Scientist: Which surface of the target does this nanobody cover?

Colleague: The target is a VOC domain-containing protein, and the binder lies over one of its loops and a neighbouring patch of strand and loop residues. Every structure and binding effect we discuss is computed, not measured.

Scientist: The target's sequence is: MTGTTGSTGSTNAGPANPGSGPVGALGTVAFDCPDPRALGEFYAAVLGGKLAIDDDEADWVDLHLDGGRRLSFQQAQDWAPPTWPGGDRPQQAHVDVEVPDLDAAEKRVLALGARKTEYQPGTTFRVFLDPVGHPFCLCAC

The starting nanobody is: QLQLVESGGGLVQAGGSMRLSCAASRNIGKYDMGWHRQAPGKQRELVAKIGGDIADYADSVKGRFTISRDNTKNTVYLQMNSLKVEDTAVYYCAAVLDGSLNQYWGQGTQVTVSS

The predicted pose of the binder on its target:
């Protein structure tokens, strides 16, 4: 057997060599927010994929993306958005959205409820806030 | 970490010209570069930025200032012509990677335009 197995992935599941290789696999990256359903719907519109929502009171929502990747949104009590640029609650992580056309993508994210920041330091990317105040970037790629 | 050092500031008469330089400690080809300024009692403002071949300017300096870069020297320039007293400020160089929310800043260089 010389080739890579197709969509089934590797099944070379013989005994692992303990203490070698990665500790585990990435499950998800989660963002805090006041309303996981609402924020999940925003990112589903921006990125595509499928939301997994159990009921109206879900305090955790997953967005399933292509390739088995996942973003998640968890309810945070006493929510306050990060600040950018600078400020008392500096952002710690953000989403980069690769787009073919910055002008077209900007119009679409604004219509979905994003806000464009006044400070724009780049020429090949643009900074926005999602509906709850997380900064994210549109990047021309 | 990327370090930025500005030079070329000083005292100049109104109507004169001055060229600022910003030396980077490593290759700047992947960065968007910019010049900001902060006048006494004012907020820091973006004056000019350049990414790839695209430059953009604040309205207050269009036609008078030119940003350029030399990637072989890891240096960014601000050519300032037709200087006005209101151009008096500390000028800062900045760099940002594509899609980054974090910026690198220089320490600044003083430009003083006298009447």
């Amino acid at each position: 057997m010389t080739g890579t197995t197709g969509s089934t992935g590797s099944t070379n599941a013989g005994p692992a060599n303990p203490g070698s290789g990665p500790v585990g696999a990435l499950g998800t990256v989660a963002f805090d927010c006041p309303d996981p359903r609402a924020l999940g719907e925003f990112y589903a519109a921006v990125l595509g994929g499928k939301l997994a929502i159990d009921d109206d009171e879900a305090d955790w929502v997953d967005l399933h993306l292509d390739g088995g990747r996942r973003l998640s949104f968890q309810q945070a009590q006493d929510w306050a958005p990060p600040t950018w640029p600078g400020g008392d609650r500096p952002q710690q992580a953000h989403v980069d959205v690769e787009v073919p056309d910055l002008d077209a993508a900007e119009k679409r994210v604004l219509a979905l409820g994003a806000r464009k920041t006044e400070y724009q330091p780049g020429t090949t990317f643009r900074v926005f806030l999602d509906p709850v105040g997380h900064p994210f970037c549109l990047c021309a790629c | 970490q990327l370090q930025l050092v500005e030079s070329g500031g000083g005292l100049v008469q109104a109507g004169g010209s001055m060229r600022l330089s910003c030396a980077a400690s490593r290759n700047i080809g992947k960065y968007d570069m910019g010049w900001h300024r902060q006048a006494p009692g004012k907020q820091r403002e973006l004056v000019a930025k350049i990414g790839g071949d695209i430059a953009d300017y604040a309205d207050s300096v269009k036609g008078r200032f030119t940003i350029s870069r030399d990637n072989t020297k890891n240096t960014v320039y601000l050519q300032m012509n037709s200087l006005k007293v209101e151009d008096t400020a500390v000028y800062y160089c900045a760099a940002v990677l594509d899609g980054s929310l974090n910026q690198y800043w220089g320490q600044g260089t003083q430009v003083t335009v006298s009447s």

Numbering each chain sequentially, without an antibody scheme, what touches what?

Colleague: The target's loop runs from Tyr119 to Thr124 and leads into Phe125. The binder meets that stretch with Asp32 in CDR1, framework His36, Lys49 and Gly51 in CDR2, and Val96, Asp98 and Gln103 in CDR3. Its Gly99 and Leu101 reach the neighbouring patch, around the target's His94.

Scientist: How do isoleucine in place of Val96 and glutamate in place of Gly99 affect the binder's recognition of the target?

Colleague: Predicted recognition is essentially the same, so the starting design remains the running best. Isoleucine rests against the target's Pro121 and Phe125, as valine does. Glutamate keeps the backbone hydrogen bond to the target's His94 and adds contact with its Cys139 and Asp96. Repulsion from that aspartate may offset the added packing.

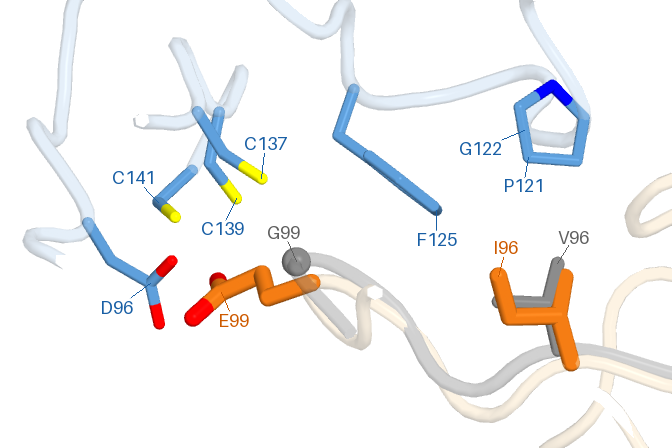
Isoleucine at 96 and glutamate at 99 near the target's Asp96, Pro121, Phe125 and Cys139, with old side chains gray, new ones orange and target residues blue. Only one of the repeated predictions is pictured each time, with dashes for its possible hydrogen bonds; only those that persist from model to model count as bonds in the text.

Scientist: Will the target be bound less tightly with asparagine in place of Asp32 and proline in place of Gln103?

Colleague: Yes, less tightly, by prediction. In the running best, Asp32 hydrogen-bonds to the target's Thr123, and Gln103 to its Tyr119. Proline cannot offer glutamine's side-chain bond and restricts the backbone, which could be costly. The variant has no reliable placement, though, and neither change is tested alone.

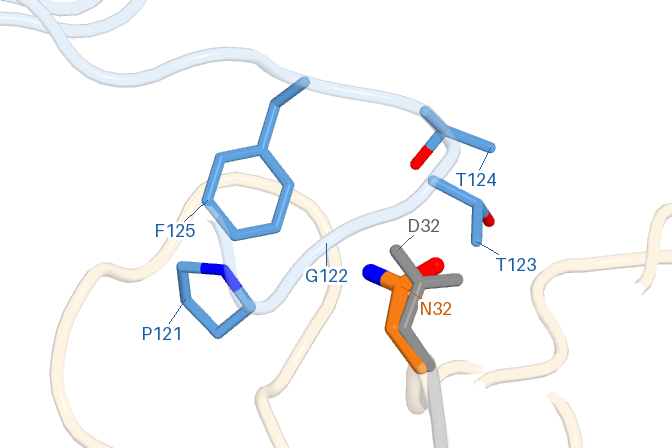
Asparagine at 32 near the target's Gly122 and Thr123, with the variant laid onto the earlier design's pose.

Scientist: With tyrosine in place of Asp32 and asparagine in place of Gly99, should we expect improvement?

Colleague: No, expect a decline. Asp32 fits against the target's Gly122 and Thr123, where a tyrosine ring may be too large. Asparagine might also disturb the backbone bond from position 99 to the target's His94. Without a dependable model of this complex, both ideas are conjecture.

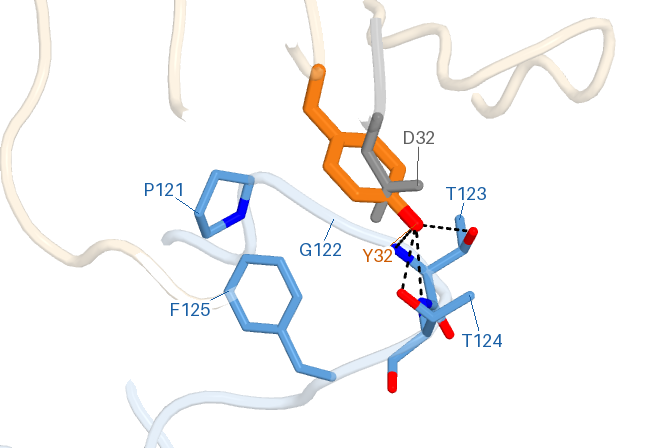
Tyrosine at 32 beside the target's Gly122, Thr123 and Thr124.

Scientist: Any binding benefit from leucine in place of both Val96 and Gln103?

Colleague: None, the pair is a predicted liability. Both original residues touch the target's Pro121, and Gln103 hydrogen-bonds to its Tyr119. Leucine gives up that bond at 103 and branches farther from the backbone than valine at 96. Either could matter, but the new contacts are too uncertain to say.

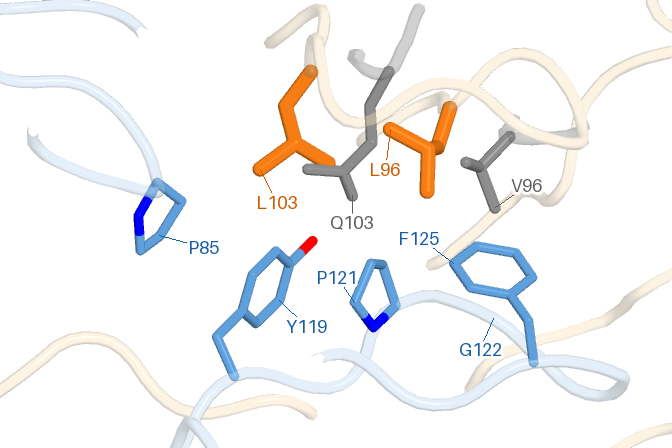
Leucines at 96 and 103 near the target's Tyr119, Pro121 and Phe125.

Scientist: Is the variant with arginine in place of Gly51 predicted to bind more strongly?

Colleague: No, it is predicted to bind more weakly. Gly51 approaches the target's Thr123 closely enough for a backbone hydrogen bond. The variant has no convincing bound arrangement, but a long, charged side chain could plausibly obstruct that approach.

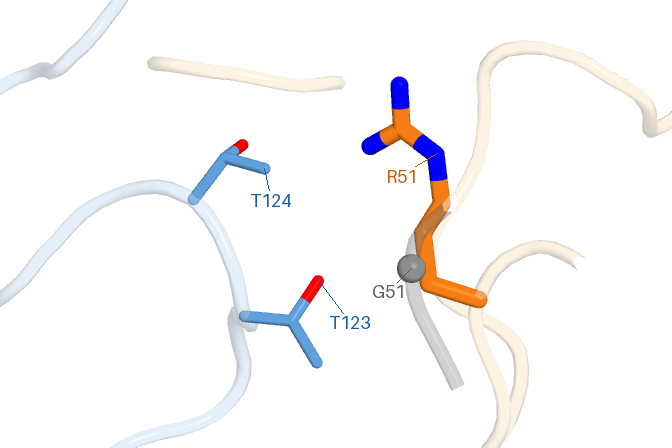
Arginine at 51 near the target's Thr123 and Thr124.

Scientist: Verdict on arginine in place of Lys49, with phenylalanine in place of Leu97?

Colleague: Detrimental, as computed. Lys49 hydrogen-bonds to the target's backbone at Gln120 and Gly122, whereas Leu97 only grazes its Phe125. Arginine keeps the charge, but its broad, flat tip may not suit that backbone. The variant's position is unsettled, and phenylalanine could also be responsible.

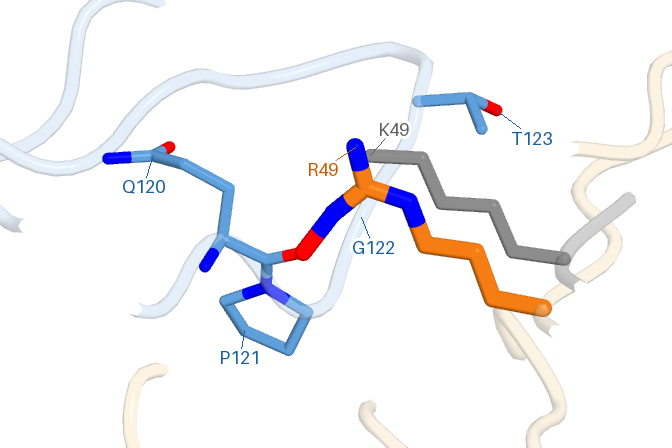
Arginine at 49 beside the target's Gln120, Gly122 and Thr123.

Scientist: What does glutamine in place of Gly51 do to recognition?

Colleague: Predicted recognition suffers, and no trustworthy complex emerges. Since neutral glutamine and charged arginine both lose ground, charge alone is an unlikely cause. The bond to the target's Thr123 may depend on glycine's small size or its unusual backbone freedom.

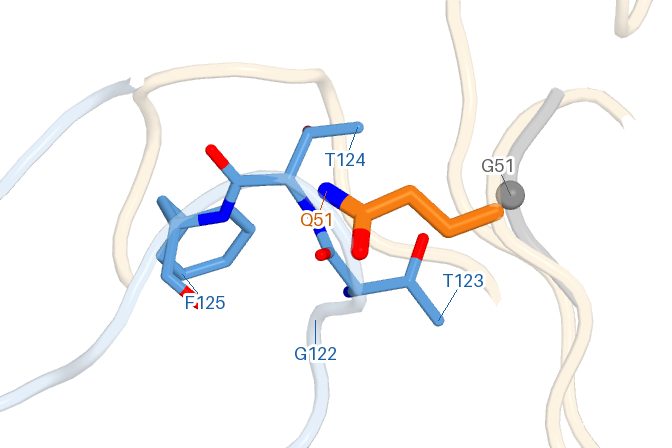
Glutamine at 51 near the target's Thr123 and Thr124, with the variant laid onto the earlier design's pose.

Scientist: Will binding loosen with tryptophan in place of Ser100 and glutamine in place of Asn102?

Colleague: Yes, it is expected to loosen. Ser100 only brushes the target's Phe125, and Asn102 its Gln91, so the old contacts do not explain this, and the new ones are unresolved. Both positions flank the binder's well-packed Leu101, which added bulk might unseat.

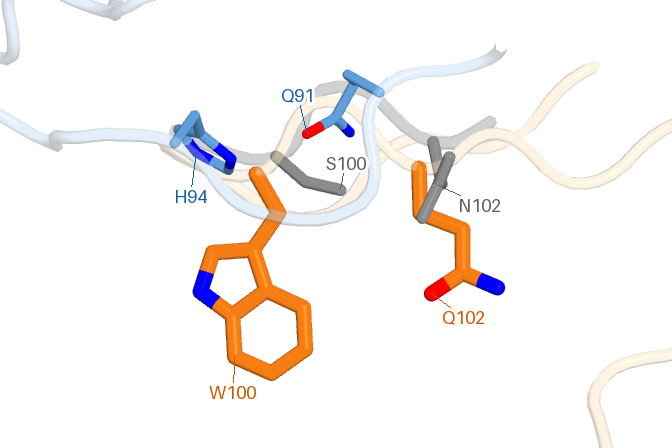
Tryptophan at 100 and glutamine at 102 near the target's Gln91 and His94.

Scientist: If we put leucine in place of Gly99 and threonine in place of Asn102, should the binder improve?

Colleague: No, a decline is predicted. Gly99 bonds through its backbone to the target's His94, while Asn102 makes little contact. Glutamate preserves that bond in the first step, so glycine does not seem indispensable. With no secure placement for this variant, the cause stays open.

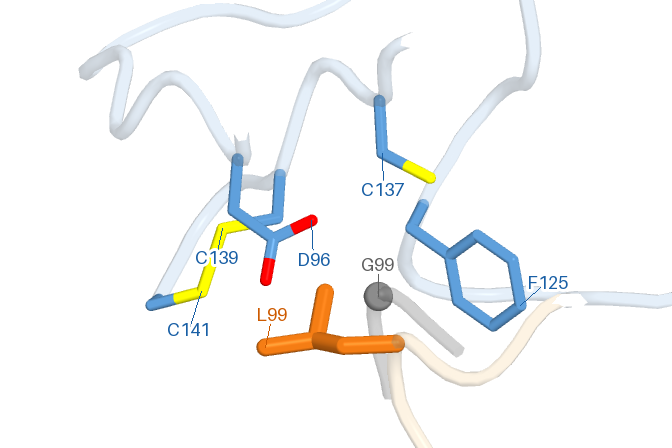
Leucine at 99 near the target's Asp96, Phe125 and Cys139.

Scientist: Any benefit from threonine in place of Val96 and methionine in place of Ser100?

Colleague: None, modelled binding is weaker. Threonine has roughly valine's shape but would bring a hydroxyl to a nonpolar contact with the target's Pro121 and Phe125. That mismatch is only an inference, since the variant cannot be placed reliably and methionine also enlarges a residue at the interface's edge.

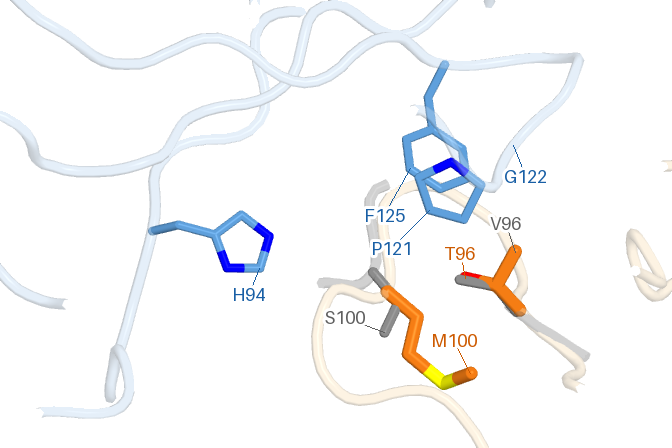
Threonine at 96 and methionine at 100 near the target's His94, Pro121 and Phe125.

Scientist: Is stronger binding predicted with threonine in place of Lys49 and methionine in place of Val96?

Colleague: No, the prediction is weaker binding, so the starting design is still the running best. Threonine is probably too short to make lysine's bonds to the target's backbone, and flexible methionine may fit its Pro121 and Phe125 less neatly than valine. The modelled complex is too doubtful to confirm either.

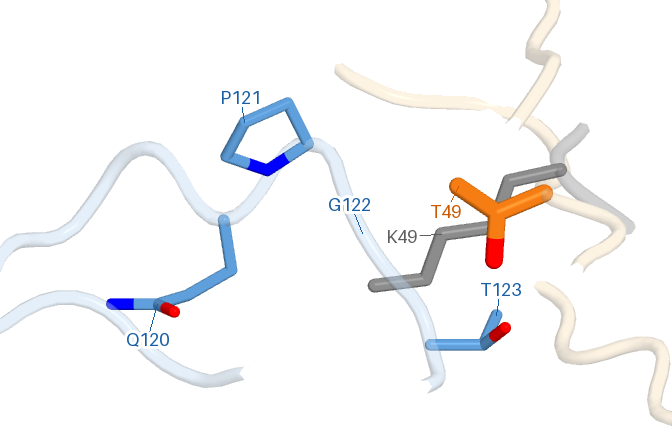
Threonine at 49 near the target's Gln120, Gly122 and Thr123.

Scientist: Verdict on histidine in place of Asp32, with proline in place of Asp98?

Colleague: Beneficial, by prediction, and this becomes the running best. Histidine keeps the bond to the target's Thr123 backbone, trades the Thr123 side-chain bond for one to Thr124, and extends its packing to Thr124 and Phe125. Proline gives up Asp98's bond to the target's Thr124 and leans on its Phe125. The binder's Ile54 also gains contact with Thr123 of the target. Broader packing or less negative charge may help, but the two changes cannot be separated.

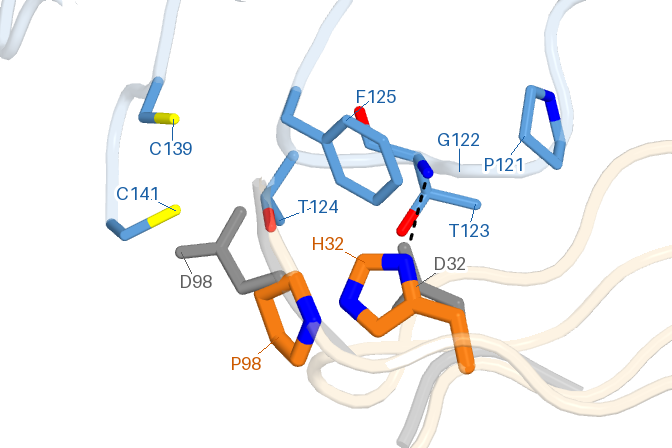
Histidine at 32 and proline at 98 beside the target's Thr123, Thr124 and Phe125.

Scientist: From there, how does recognition respond to serine in place of His32 and tyrosine in place of Leu101?

Colleague: It is predicted to suffer greatly. Leu101 nestles among the target's Trp84, Gln91, His94, Val127, Pro135 and Cys137, a largely nonpolar pocket that may not suit a bigger, hydroxyl-bearing ring. Serine probably lacks histidine's reach along the target's loop. No credible bound arrangement is available to distinguish these explanations.

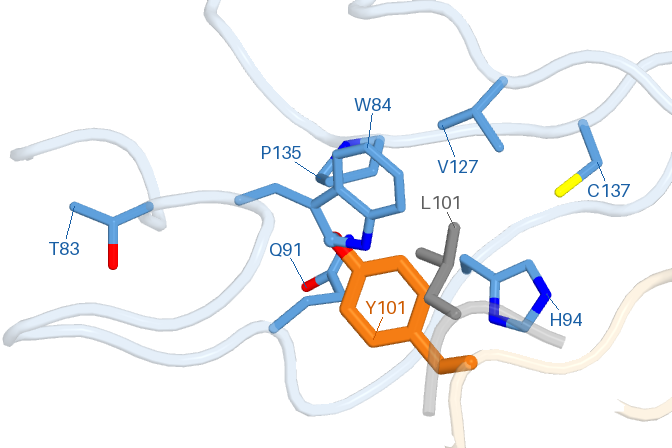
Tyrosine at 101 among the target's Trp84, His94, Val127 and Pro135.

Scientist: Will the target be held less tightly with isoleucine in place of Val96 and leucine in place of Gln103?

Colleague: No, more tightly in the prediction, and both changes join the running best. Isoleucine keeps contact with the target's Pro121 and Phe125. Leucine still lies against its Tyr119 and Pro121, though the hydrogen bond goes. More nonpolar surface against those rings may be the advantage. Each change appears in an earlier step without a gain, so the accompanying residues seem to matter.

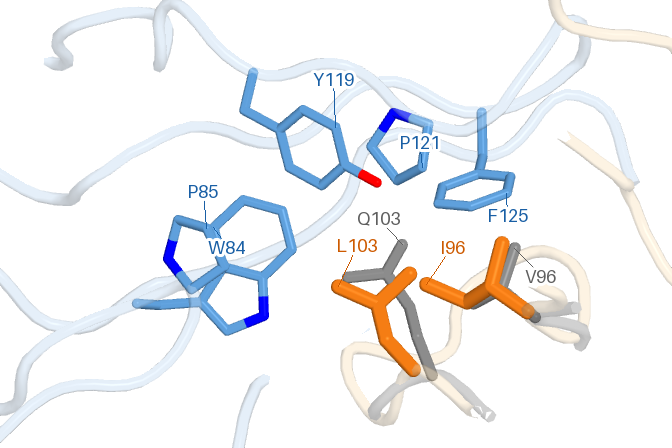
Isoleucine at 96 and leucine at 103 near the target's Tyr119, Pro121 and Phe125.

Scientist: Should we expect improvement from tyrosine in place of Leu101 and leucine in place of Asn102?

Colleague: No, expect a steep decline. Tyrosine keeps the backbone bond to the target's Trp84 and most of the pocket, but loses its Cys137. Leu102 finds no lasting contact, and the binder's Leu103 leaves the target's Pro121. Both steps with tyrosine at 101 fare much worse, which suggests a poor fit, although neither isolates it.

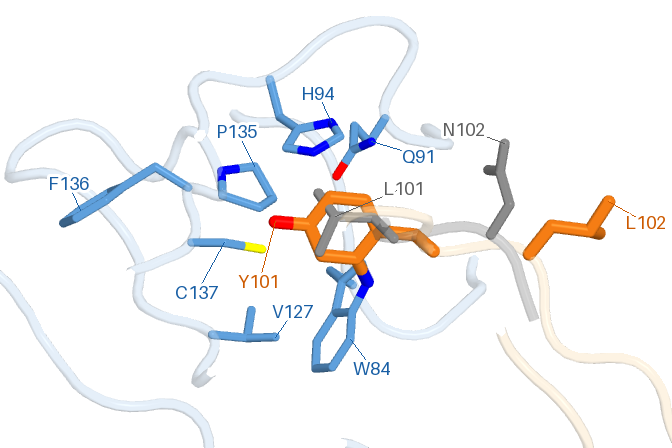
Tyrosine at 101 and leucine at 102 near the target's Trp84, Gln91 and Cys137.

Scientist: Any binding benefit from asparagine in place of His32?

Colleague: Yes, a predicted benefit, and the change is kept. Asparagine packs less widely than histidine but hydrogen-bonds to both backbone and side chain of the target's Thr123 and Thr124. The binder's Ile54 adds a backbone bond to that Thr123, while its Leu46 loses contact with the target's Tyr119. A compact amide that both donates and accepts bonds seems to suit this loop. The earlier loss with asparagine may therefore reflect proline at 103, or the different background.

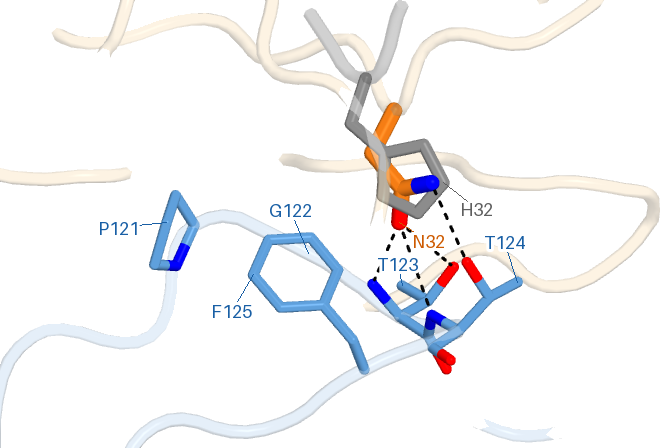
Asparagine at 32 beside the target's Thr123, Thr124 and Phe125.

Scientist: Which design ranks best overall?

Colleague: The one carrying Asn32, Ile96, Pro98 and Leu103: QLQLVESGGGLVQAGGSMRLSCAASRNIGKYNMGWHRQAPGKQRELVAKIGGDIADYADSVKGRFTISRDNTKNTVYLQMNSLKVEDTAVYYCAAILPGSLNLYWGQGTQVTVSS

It is predicted to bind far better than the start, with moderate confidence in the modelled interface.

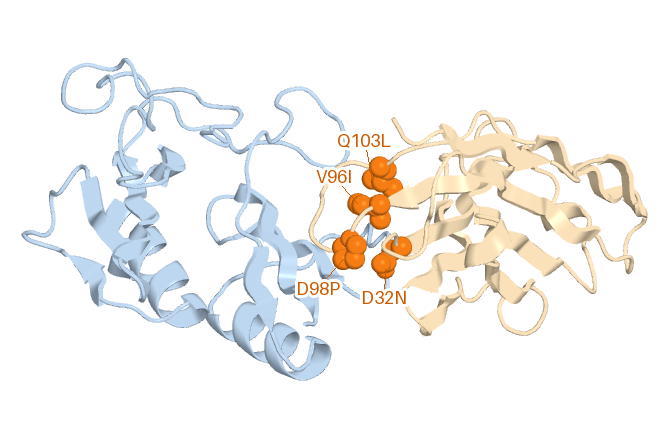
The whole final complex, with the target pale blue, the binder pale orange and side chains that differ from the start as orange spheres.

Scientist: So what does this target want from a binder?

Colleague: The predictions favor hydrogen bonds along its loop, from asparagine at binder position 32, lysine at 49, and the backbones of Gly51 and Ile54, with His36 bonding to the target's Tyr119. They also favor aliphatic side chains against its rings: isoleucine at 96 on the target's Pro121 and Phe125, leucine at 103 on its Tyr119, and leucine at 101 in the pocket by its Trp84. Position 99 supplies a backbone bond to the target's His94. Pro98 comes from a favorable pair but is not among the final design's main contacts.

They argue most directly against long side chains at 51. From paired changes, they also caution against tyrosine at 101 or 32, replacing Lys49, proline at 103, and extra bulk at 100.